A phenylalanine on a strand of RsmD, the bacterial 16S rRNA (guanine(966)-N(2))-methyltransferase, lies amid a run of charged residues, with nonpolar helix side chains close by. This mixed surface is the site for a 125-residue nanobody.

The target sequence is: MRITSGIYKGINIILPKSSTIRPTSEKIRMALFNTLGDLIINTTLLDIFAGSGAIGIEALSRKASSVDFLEKDPQLCNMINNNLEKLKLQNSCKVFQGNATSILKQLNSKYDFIFADPPYEYKNKEEILSIIEKSELLNPEGMIILEHRSNENINETLLNIEKFDVRKYGDTQISFYKNIK

The starting nanobody is: QVQLQESGGGLVQAGGSLRLSCAASGRTFRLYVMGWFRQAPGKEREFVAAIQLYFGDTKYVDSVKGRFTISRDNSKNTVYLEMNSLKPEDTAVYYCGAYEGYLELDEFESRQDYWGQGTQVTVSS

The two are predicted to dock like this:
């Protein structure tokens, strides 16, 4: 996995050889952050289902101020920490090991961007959106970015958040949500 | 509700330019797509251009590509259509349209929730 732009452009993210993760492709990650542009600068980000941490590390390379990573696999958590240390980013980050829905309910921080890339077999992706809303994890001007399969129909509106854009990349779709009001 | 008000129409010679404006008012916070349509005498209303208001993606009908530019100023809840190299066949009433909630730009051609009253553009030869 290669960082596509910013301070660490062209640096490879190290993955465990035995990993079964399916990280967001370099092409999709580049397109996503090009869409976000300068909005990412000086922001706080939460990377749910972090996997390799490529999304959060890309954000840091593009001058996000901090990233918190949620990942349940201890091997992947160690790899994220090792990559952060290699890039000297560890002071801007926390890595939370555990079940995403449990950790989300315990967080006390608010974020400008919340990324979620759940496994494709994860059935209730709307539950993630609901927990983020109920736990008030999103800053008023922030957005939630949900990666899912193109054939999945995720509700456009929950209580106080609403889908406002979609980007399609073959069988993969990225949906963007923001606060209503 | 949402109200749309077009302005900037008028008479112009072929090859000339006009800038149309569409100001949105009312409960505009759920407008994510706006655009322009036109209706020439005796014809059906046709799609001209659309813009996604947050990230700024645009779509145009082929006949206006390279000549027309849609843009937005979100601080004024306004979209614009800059029309250059105007031709007599561009003569029409131009309508601003909007859709409330998420919509793909391709779908905007067939789905709108709000319309303005229209502004006349006449291009003389």
């Amino acid at each position: 996995m290669r960082i596509t732009s910013g301070i660490y452009k062209g640096i490879n993210i190290i993955l465990p050889k035995s990993s079964t993760i399916r990280p967001t492709s370099e092409k999709i990650r580049m397109a996503l952050f090009n869409t976000l542009g300068d909005l990412i600068i000086n922001t706080t980000l939460l990377d749910i289902f972090a996997g390799s941490g490529a999304i959060g590390i890309e954000a840091l390379s593009r001058k996000a101020s901090s990233v918190d990573f949620l990942e349940k696999d201890p091997q992947l958590c160690n790899m994220i920490n090792n990559n952060l240390e290699k890039l000297k980013l560890q002071n801007s980050c926390k890595v939370f090991q555990g079940n995403a829905t449990s950790i989300l309910k315990q967080l006390n921080s608010k974020y400008d961007f919340i990324f979620a890339d759940p496994p494709y077999e994860y059935k209730n992706k709307e539950e993630i959106l609901s927990i983020i809303e109920k736990s008030e994890l999103l800053n008023p001007e922030g957005m939630i970015i949900l990666e899912h399969r193109s054939n999945e129909n995720i509700n456009e509106t929950l209580l106080n958040i609403e889908k406002f854009d979609v980007r399609k990349y073959g069988d993969t779709q990225i949906s963007f949500y923001k606060n209503i009001k | 509700q949402v109200q749309l008000q077009e302005s900037g129409g008028g008479l112009v010679q072929a090859g000339g330019s006009l800038r149309l404006s569409c100001a949105a008012s009312g409960r505009t916070f759920r407008l994510y797509v706006m655009g322009w349509f036109r209706q020439a005498p005796g014809k059906e209303r046709e799609f001209v251009a659309a813009i996604q208001l947050y990230f700024g993606d645009t779509k145009y009908v082929d006949s206006v590509k390279g000549r027309f530019t849609i843009s937005r100023d979100n601080s004024k809840n306004t979209v614009y259509l800059e029309m250059n190299s105007l031709k007599p066949e561009d003569t029409a009433v131009y309508y601003c349209g909007a859709y409330e909630g998420y919509l793909e730009l391709d779908e905007f051609e067939s789905r709108q929730d709000y319309w303005g009253q229209g502004t006349q553009v006449t291009v003389s030869s």

That phenylalanine, target F164, meets the binder's CDR1 and CDR2 loops, while CDR3 lies against its neighbours on the strand. All structures and binding effects described here are computed, not measured. Each trial mutates the running best, initially the starting nanobody, and mutated positions always belong to the binder.

Trial 1 changes F to D at position 55, which touches target T35, L36, M143, F164, D165, R167 and F176, and Y to R at position 102, which lies against target K163, D165 and V166. Relative to the running best, predicted affinity is greatly lowered, and neither mutation is kept. No reliable complex emerges, plausibly because aspartate brings a charge into a largely nonpolar patch.

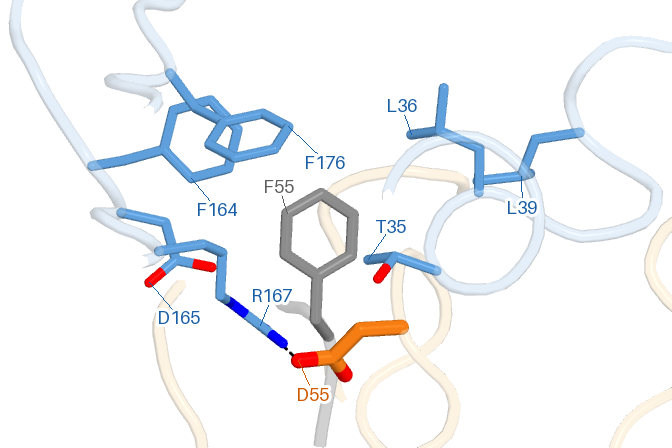
F to D at position 55 is shown with the old side chain gray, the new one orange, and target residues, including L36, F164 and F176, blue. Here and below, any dashes link polar atoms that lie close in one sampled model; only those that persist from model to model count as bonds in the text.

Trial 2 changes R to K at position 30, the salt-bridge partner of target E162, and F to R at position 55, in the nonpolar patch. In the prediction the pair seems to hurt binding badly, and it is dropped. The binder's placement is uncertain. Lysine preserves the charge at position 30, so the lost phenyl ring is the likelier cause.

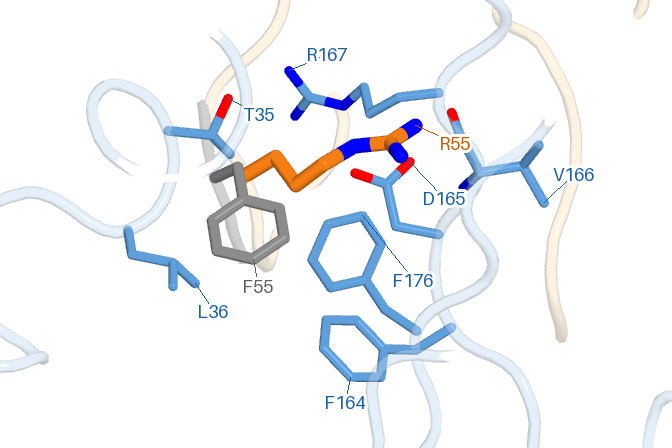
F to R at position 55 is laid onto the earlier pose near target T35, L36 and F164.

Trial 3 changes F to L at position 55 and Y to P at position 102, replacing the rings beside target F164 and V166, respectively. Here the mutations sharply lower predicted binding and are discarded. No dependable pose results. Leucine may fill the patch poorly, and proline may constrain CDR3.

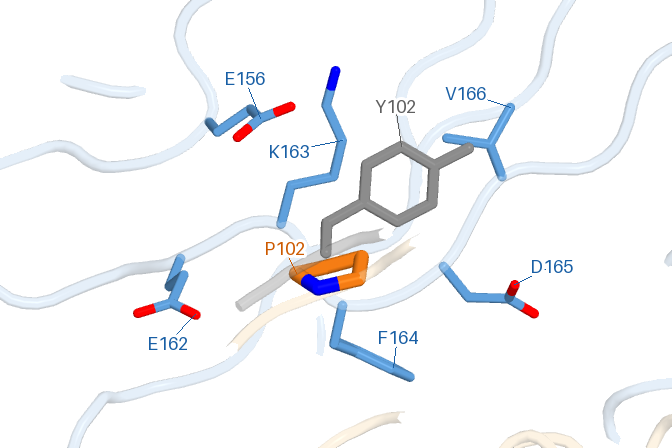
Y to P at position 102 is laid onto the earlier pose beside target K163, D165 and V166.

Trial 4 changes Y to K at position 99, Y to R at position 102 and L to V at position 103. Of the old residues, only Y102 makes steady contact, along target K163, D165 and V166. With these mutations in place, predicted binding is stronger, and the variant becomes the running best. Binder R102 keeps those contacts, adds target F164 and forms a salt bridge with target E156, despite the like charge of nearby K163. The bridge may explain the gain, although K99 and V103, still without steady contacts, could act indirectly. Elsewhere, binder F55 trades target R167 for L39, binder Y54 leaves target M143, and binder Q52 loses its hydrogen bond to the target F164 backbone.

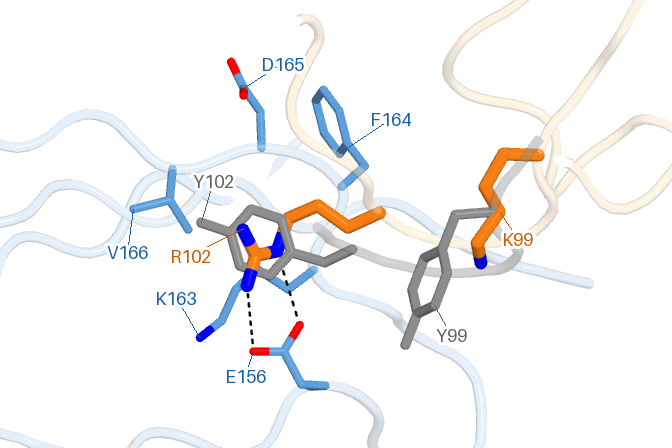
Y to R at position 102 and Y to K at position 99 appear with target E156, K163 and V166.

Trial 5 changes Y to E at position 32 and Q to L at position 52. The tyrosine hydrogen-bonds to target E162 and rests against F164 and K178, while the glutamine only grazes target F164 and D165. Computed affinity falls far below that of the running best, which stands. No pose is trustworthy, perhaps because the new glutamate repels target E162.

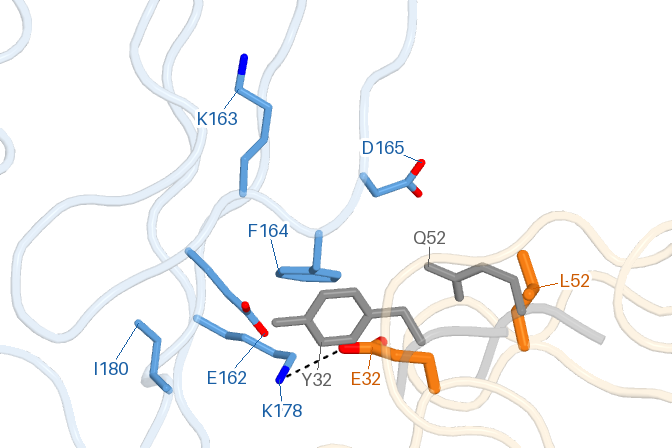
Y to E at position 32 and Q to L at position 52 appear with target E162, F164 and K178.

Trial 6 changes F to Y at position 29, F to L at position 55 and R to P at position 102. The old residues meet, respectively, target K178 and I180, the nonpolar patch, and target E156 and the strand. The set seems to hurt modelled binding and is not kept. Binder Y29 merely brushes target E162, L55 misses target L36 and L39, and P102 has no salt bridge. These losses apparently outweigh the restored hydrogen bond from binder Q52.

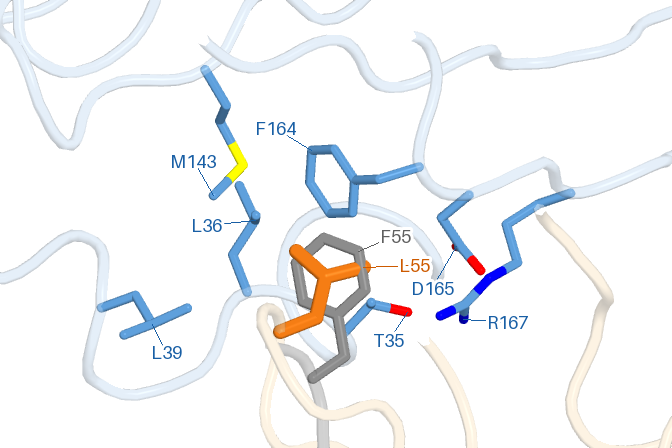
F to L at position 55 is drawn among target L36, L39, M143 and F164.

Trial 7 changes F to G at position 55, in the patch around target F164, and R to F at position 102, the partner of target E156. Here predicted binding drops steeply, and the running best is unchanged. The complex is unresolved, but glycine would leave the patch empty and phenylalanine cannot form a salt bridge.

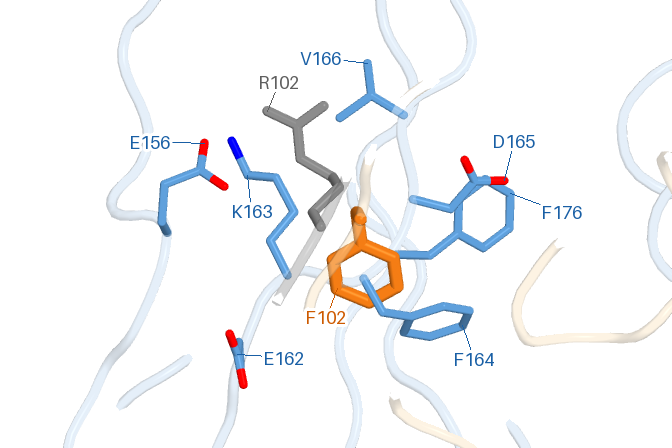
R to F at position 102 is overlaid on the earlier pose near target E156, K163 and V166.

Trial 8 changes Q to H at position 52, in light contact with target F164 and D165, and R to D at position 102, paired with target E156. With both in place, binding is expected to be much weaker, so neither is retained. No credible pose is found. Aspartate is probably unwelcome near acidic target E156 and D165.

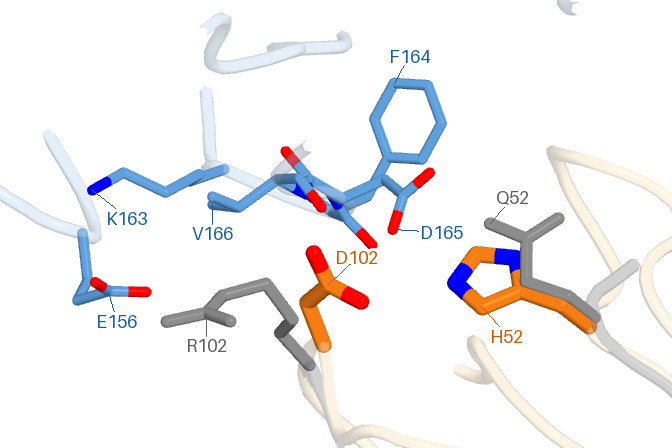
R to D at position 102 and Q to H at position 52 are overlaid on the earlier pose with target E156, F164 and D165.

Trial 9 changes Y to E at position 32, hydrogen-bonded to target E162, and D to L at position 57, salt-bridged to target R167. Predicted affinity is greatly reduced relative to the running best, and the pair is discarded. The geometry is uncertain, though losing polar partners on both sides of the site could explain the result.

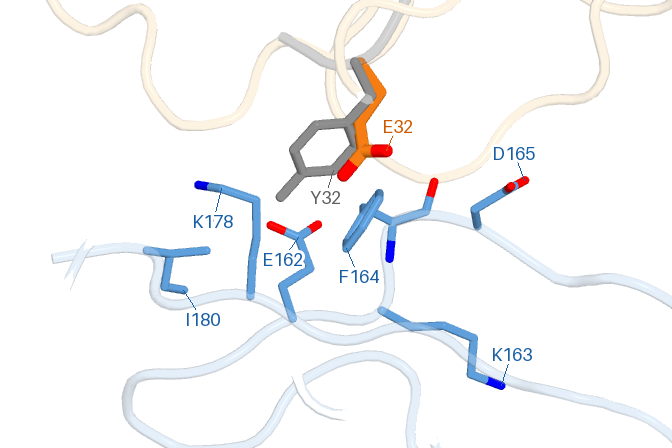
Y to E at position 32 is set on the earlier pose beside target E162, F164 and K178.

Trial 10 changes R to H at position 30 and Y to F at position 32, both partners of target E162, and D to Q at position 57, the partner of target R167. These seem to hurt computed binding severely and are dropped. No reliable pose remains. Although the aromatic ring survives, the loss of its hydroxyl and of the flanking charges may be too costly.

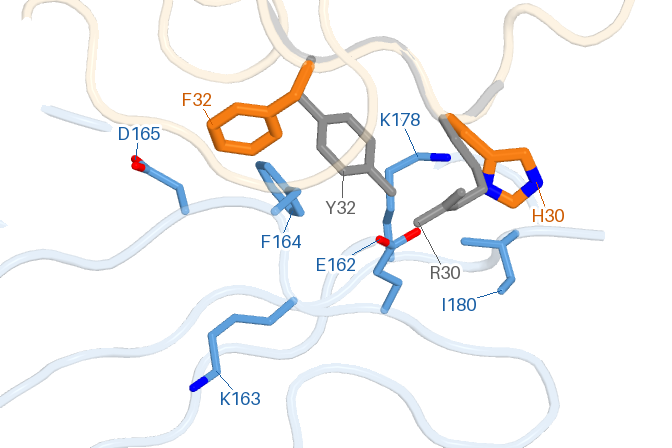
Y to F at position 32 and R to H at position 30 are set on the earlier pose near target E162 and F164.

Trial 11 changes F to L at position 29, Y to R at position 54 and D to G at position 57. The phenylalanine touches target K178 and I180, the tyrosine target F164 and K178, and the aspartate target R167. Here the mutations greatly lower predicted binding and are set aside. Placement is again doubtful. Adding a positive charge and removing a negative one probably suits these basic target residues poorly.

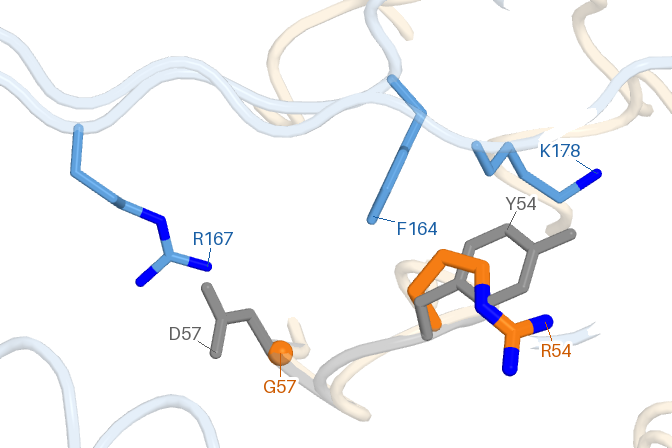
Y to R at position 54 and D to G at position 57 are laid onto the earlier pose with target F164, R167 and K178.

Trial 12 changes R to H at position 30, paired with target E162, and F to W at position 55, in the nonpolar patch. With these in place, modelled binding is far weaker than for the running best, which stays. No convincing complex forms. Tryptophan may be too bulky, although a mostly neutral histidine could also be responsible.

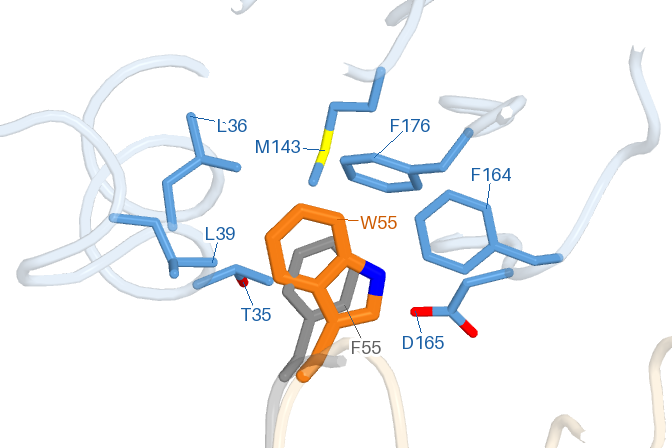
F to W at position 55 is overlaid on the earlier pose among target L39, M143 and F176.

Trial 13 changes F to T at position 55, which reaches target L36 and L39, and R to Y at position 102, which reaches target E156. Predicted affinity is sharply lowered, and both are rejected. The pose is undetermined. Since the starting design docks with tyrosine at position 102, the small, polar threonine is more suspect.

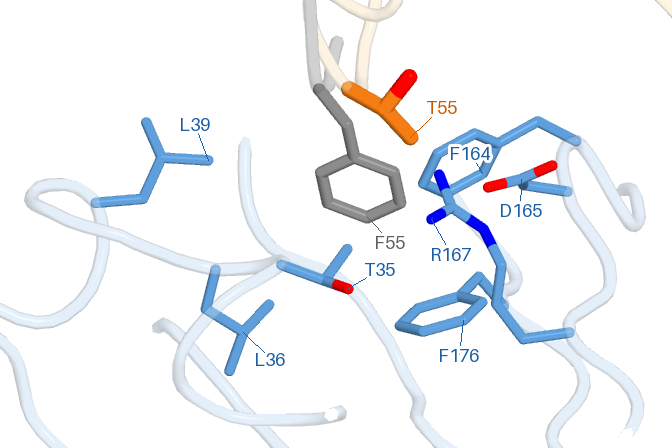
F to T at position 55 is set on the earlier pose near target L36, L39 and F164.

Trial 14 changes F to Q at position 29, Y to S at position 32 and F to R at position 55, whose rings touch target I180, E162 and the nonpolar patch, respectively. The combination seems very damaging to predicted binding and is not carried forward. No pose can be trusted, presumably because so much aromatic surface disappears.

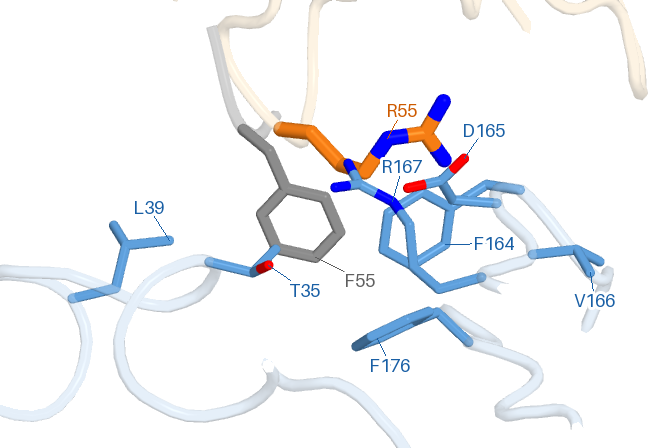
F to R at position 55 is overlaid on the earlier pose beside target L39, F164 and R167.

Trial 15 changes F to S at position 29, whose ring covers target I180 and whose backbone hydrogen-bonds to target K178, and E to Q at position 104, which skims target V166. Here the pair raises predicted binding and enters the running best. Binder S29 keeps the backbone bond but gives up I180, and binder F55 loses target L36. Binder Q104 settles against target V166 and hydrogen-bonds to its backbone and to target D165. A neutral amide likely suits that acidic neighbour better than a carboxylate, though neither mutation is tested alone.

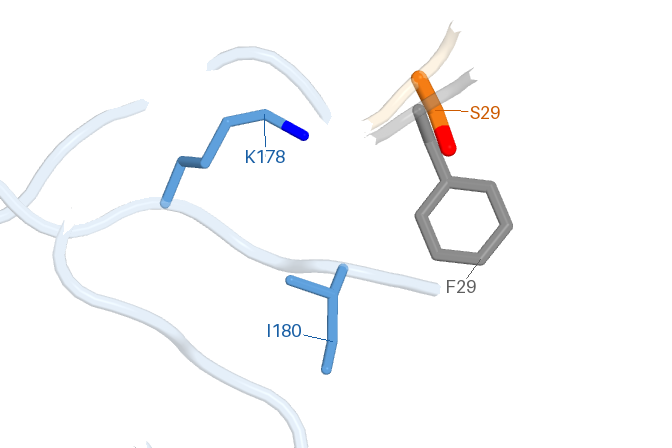
F to S at position 29 appears with target K178 and I180.

Trial 16 changes Y to I at position 54, against target F164 and K178, and E to D at position 109, which has no lasting contact. With both in place, computed binding is stronger, and this variant becomes the running best. Binder I54 keeps the same partners, D109 still makes no steady contact, and F55 regains target L36. The smaller isoleucine may let the neighbouring ring seat better, but the contacts do not clearly explain the gain.

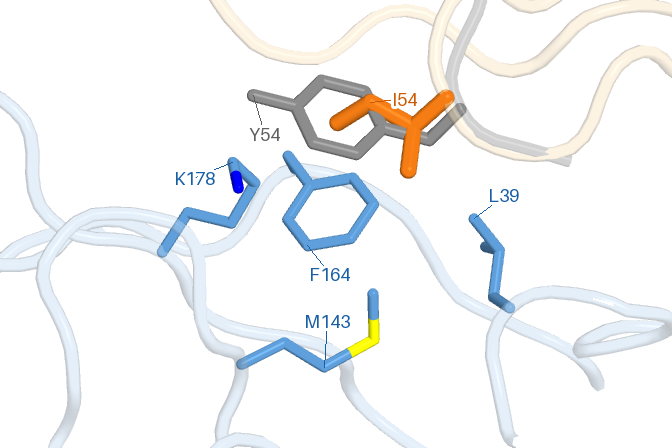
Y to I at position 54 is drawn with target L39, M143, F164 and K178.

Trial 17 changes I to Y at position 54, R to Y at position 102 and Q to N at position 104, whose partners include target F164, E156 and V166, respectively. Predicted affinity is far lower than for the running best, which is retained. Binder Y54 adds target L39 and M143, but Y102 follows the strand without a salt bridge, N104 has no steady contact, and R30 no longer nestles against target E162. The lost polar bonds probably dominate, with asparagine perhaps too short to reach.

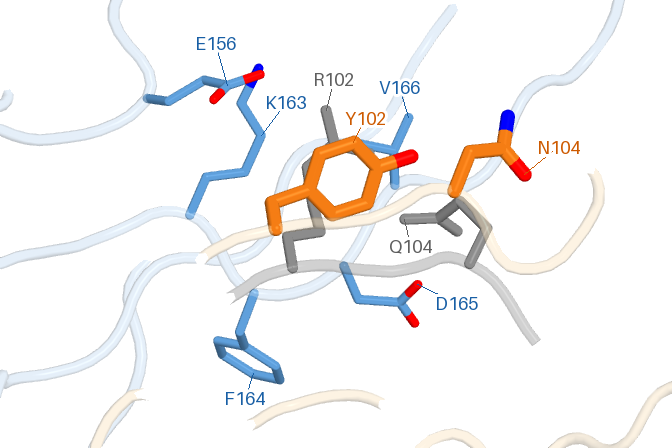
R to Y at position 102 and Q to N at position 104 appear with target E156, D165 and V166.

Trial 18 changes Y to G at position 32, against target E162 and F164, and F to R at position 55, in the nonpolar patch. The pair seems to hurt predicted binding greatly and is discarded. The binder finds no reliable placement, plausibly because both rings are removed from around target F164.

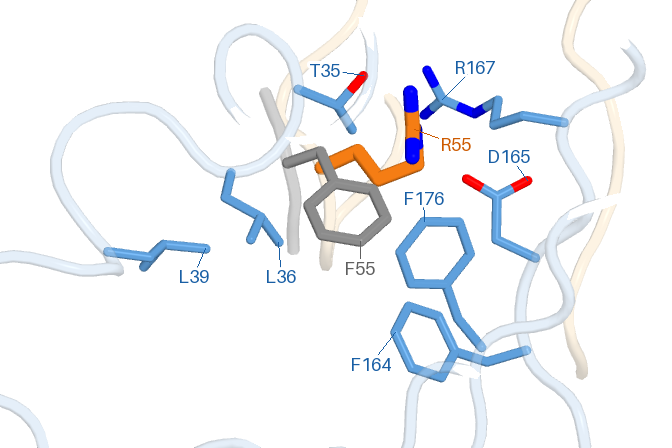
F to R at position 55 is laid onto the earlier pose among target L36, F164 and F176.

The overall best is the design from trial 16, which also carries the mutations of trials 4 and 15. It has a confidently modelled interface and is predicted to bind far better than the starting nanobody.

Its sequence is: QVQLQESGGGLVQAGGSLRLSCAASGRTSRLYVMGWFRQAPGKEREFVAAIQLIFGDTKYVDSVKGRFTISRDNSKNTVYLEMNSLKPEDTAVYYCGAKEGRVQLDEFDSRQDYWGQGTQVTVSS

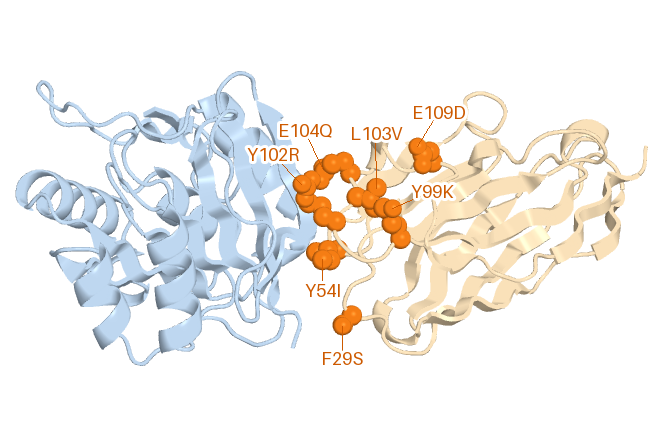
The final complex shows the target in pale blue and the binder in pale orange, with side chains that differ from the start as orange spheres.

Against this target, the predictions favor a nonpolar centre bordered by matched polar groups. At the centre they favor phenylalanine at binder position 55, spanning target L36, L39, M143, F164 and F176, with isoleucine beside it at position 54. Around it they favor binder R30 and Y32 for target E162, binder D57 for target R167, binder R102 for target E156, and the long neutral amide of binder Q104 for target D165 and V166. Position 29 can be small, since it bonds through its backbone. The predictions disfavor charged, smaller or bulkier replacements at position 55, acidic residues at positions 32 and 102, and removal of the bordering salt bridges. Because every trial combines mutations, each of these single-position preferences remains an inference.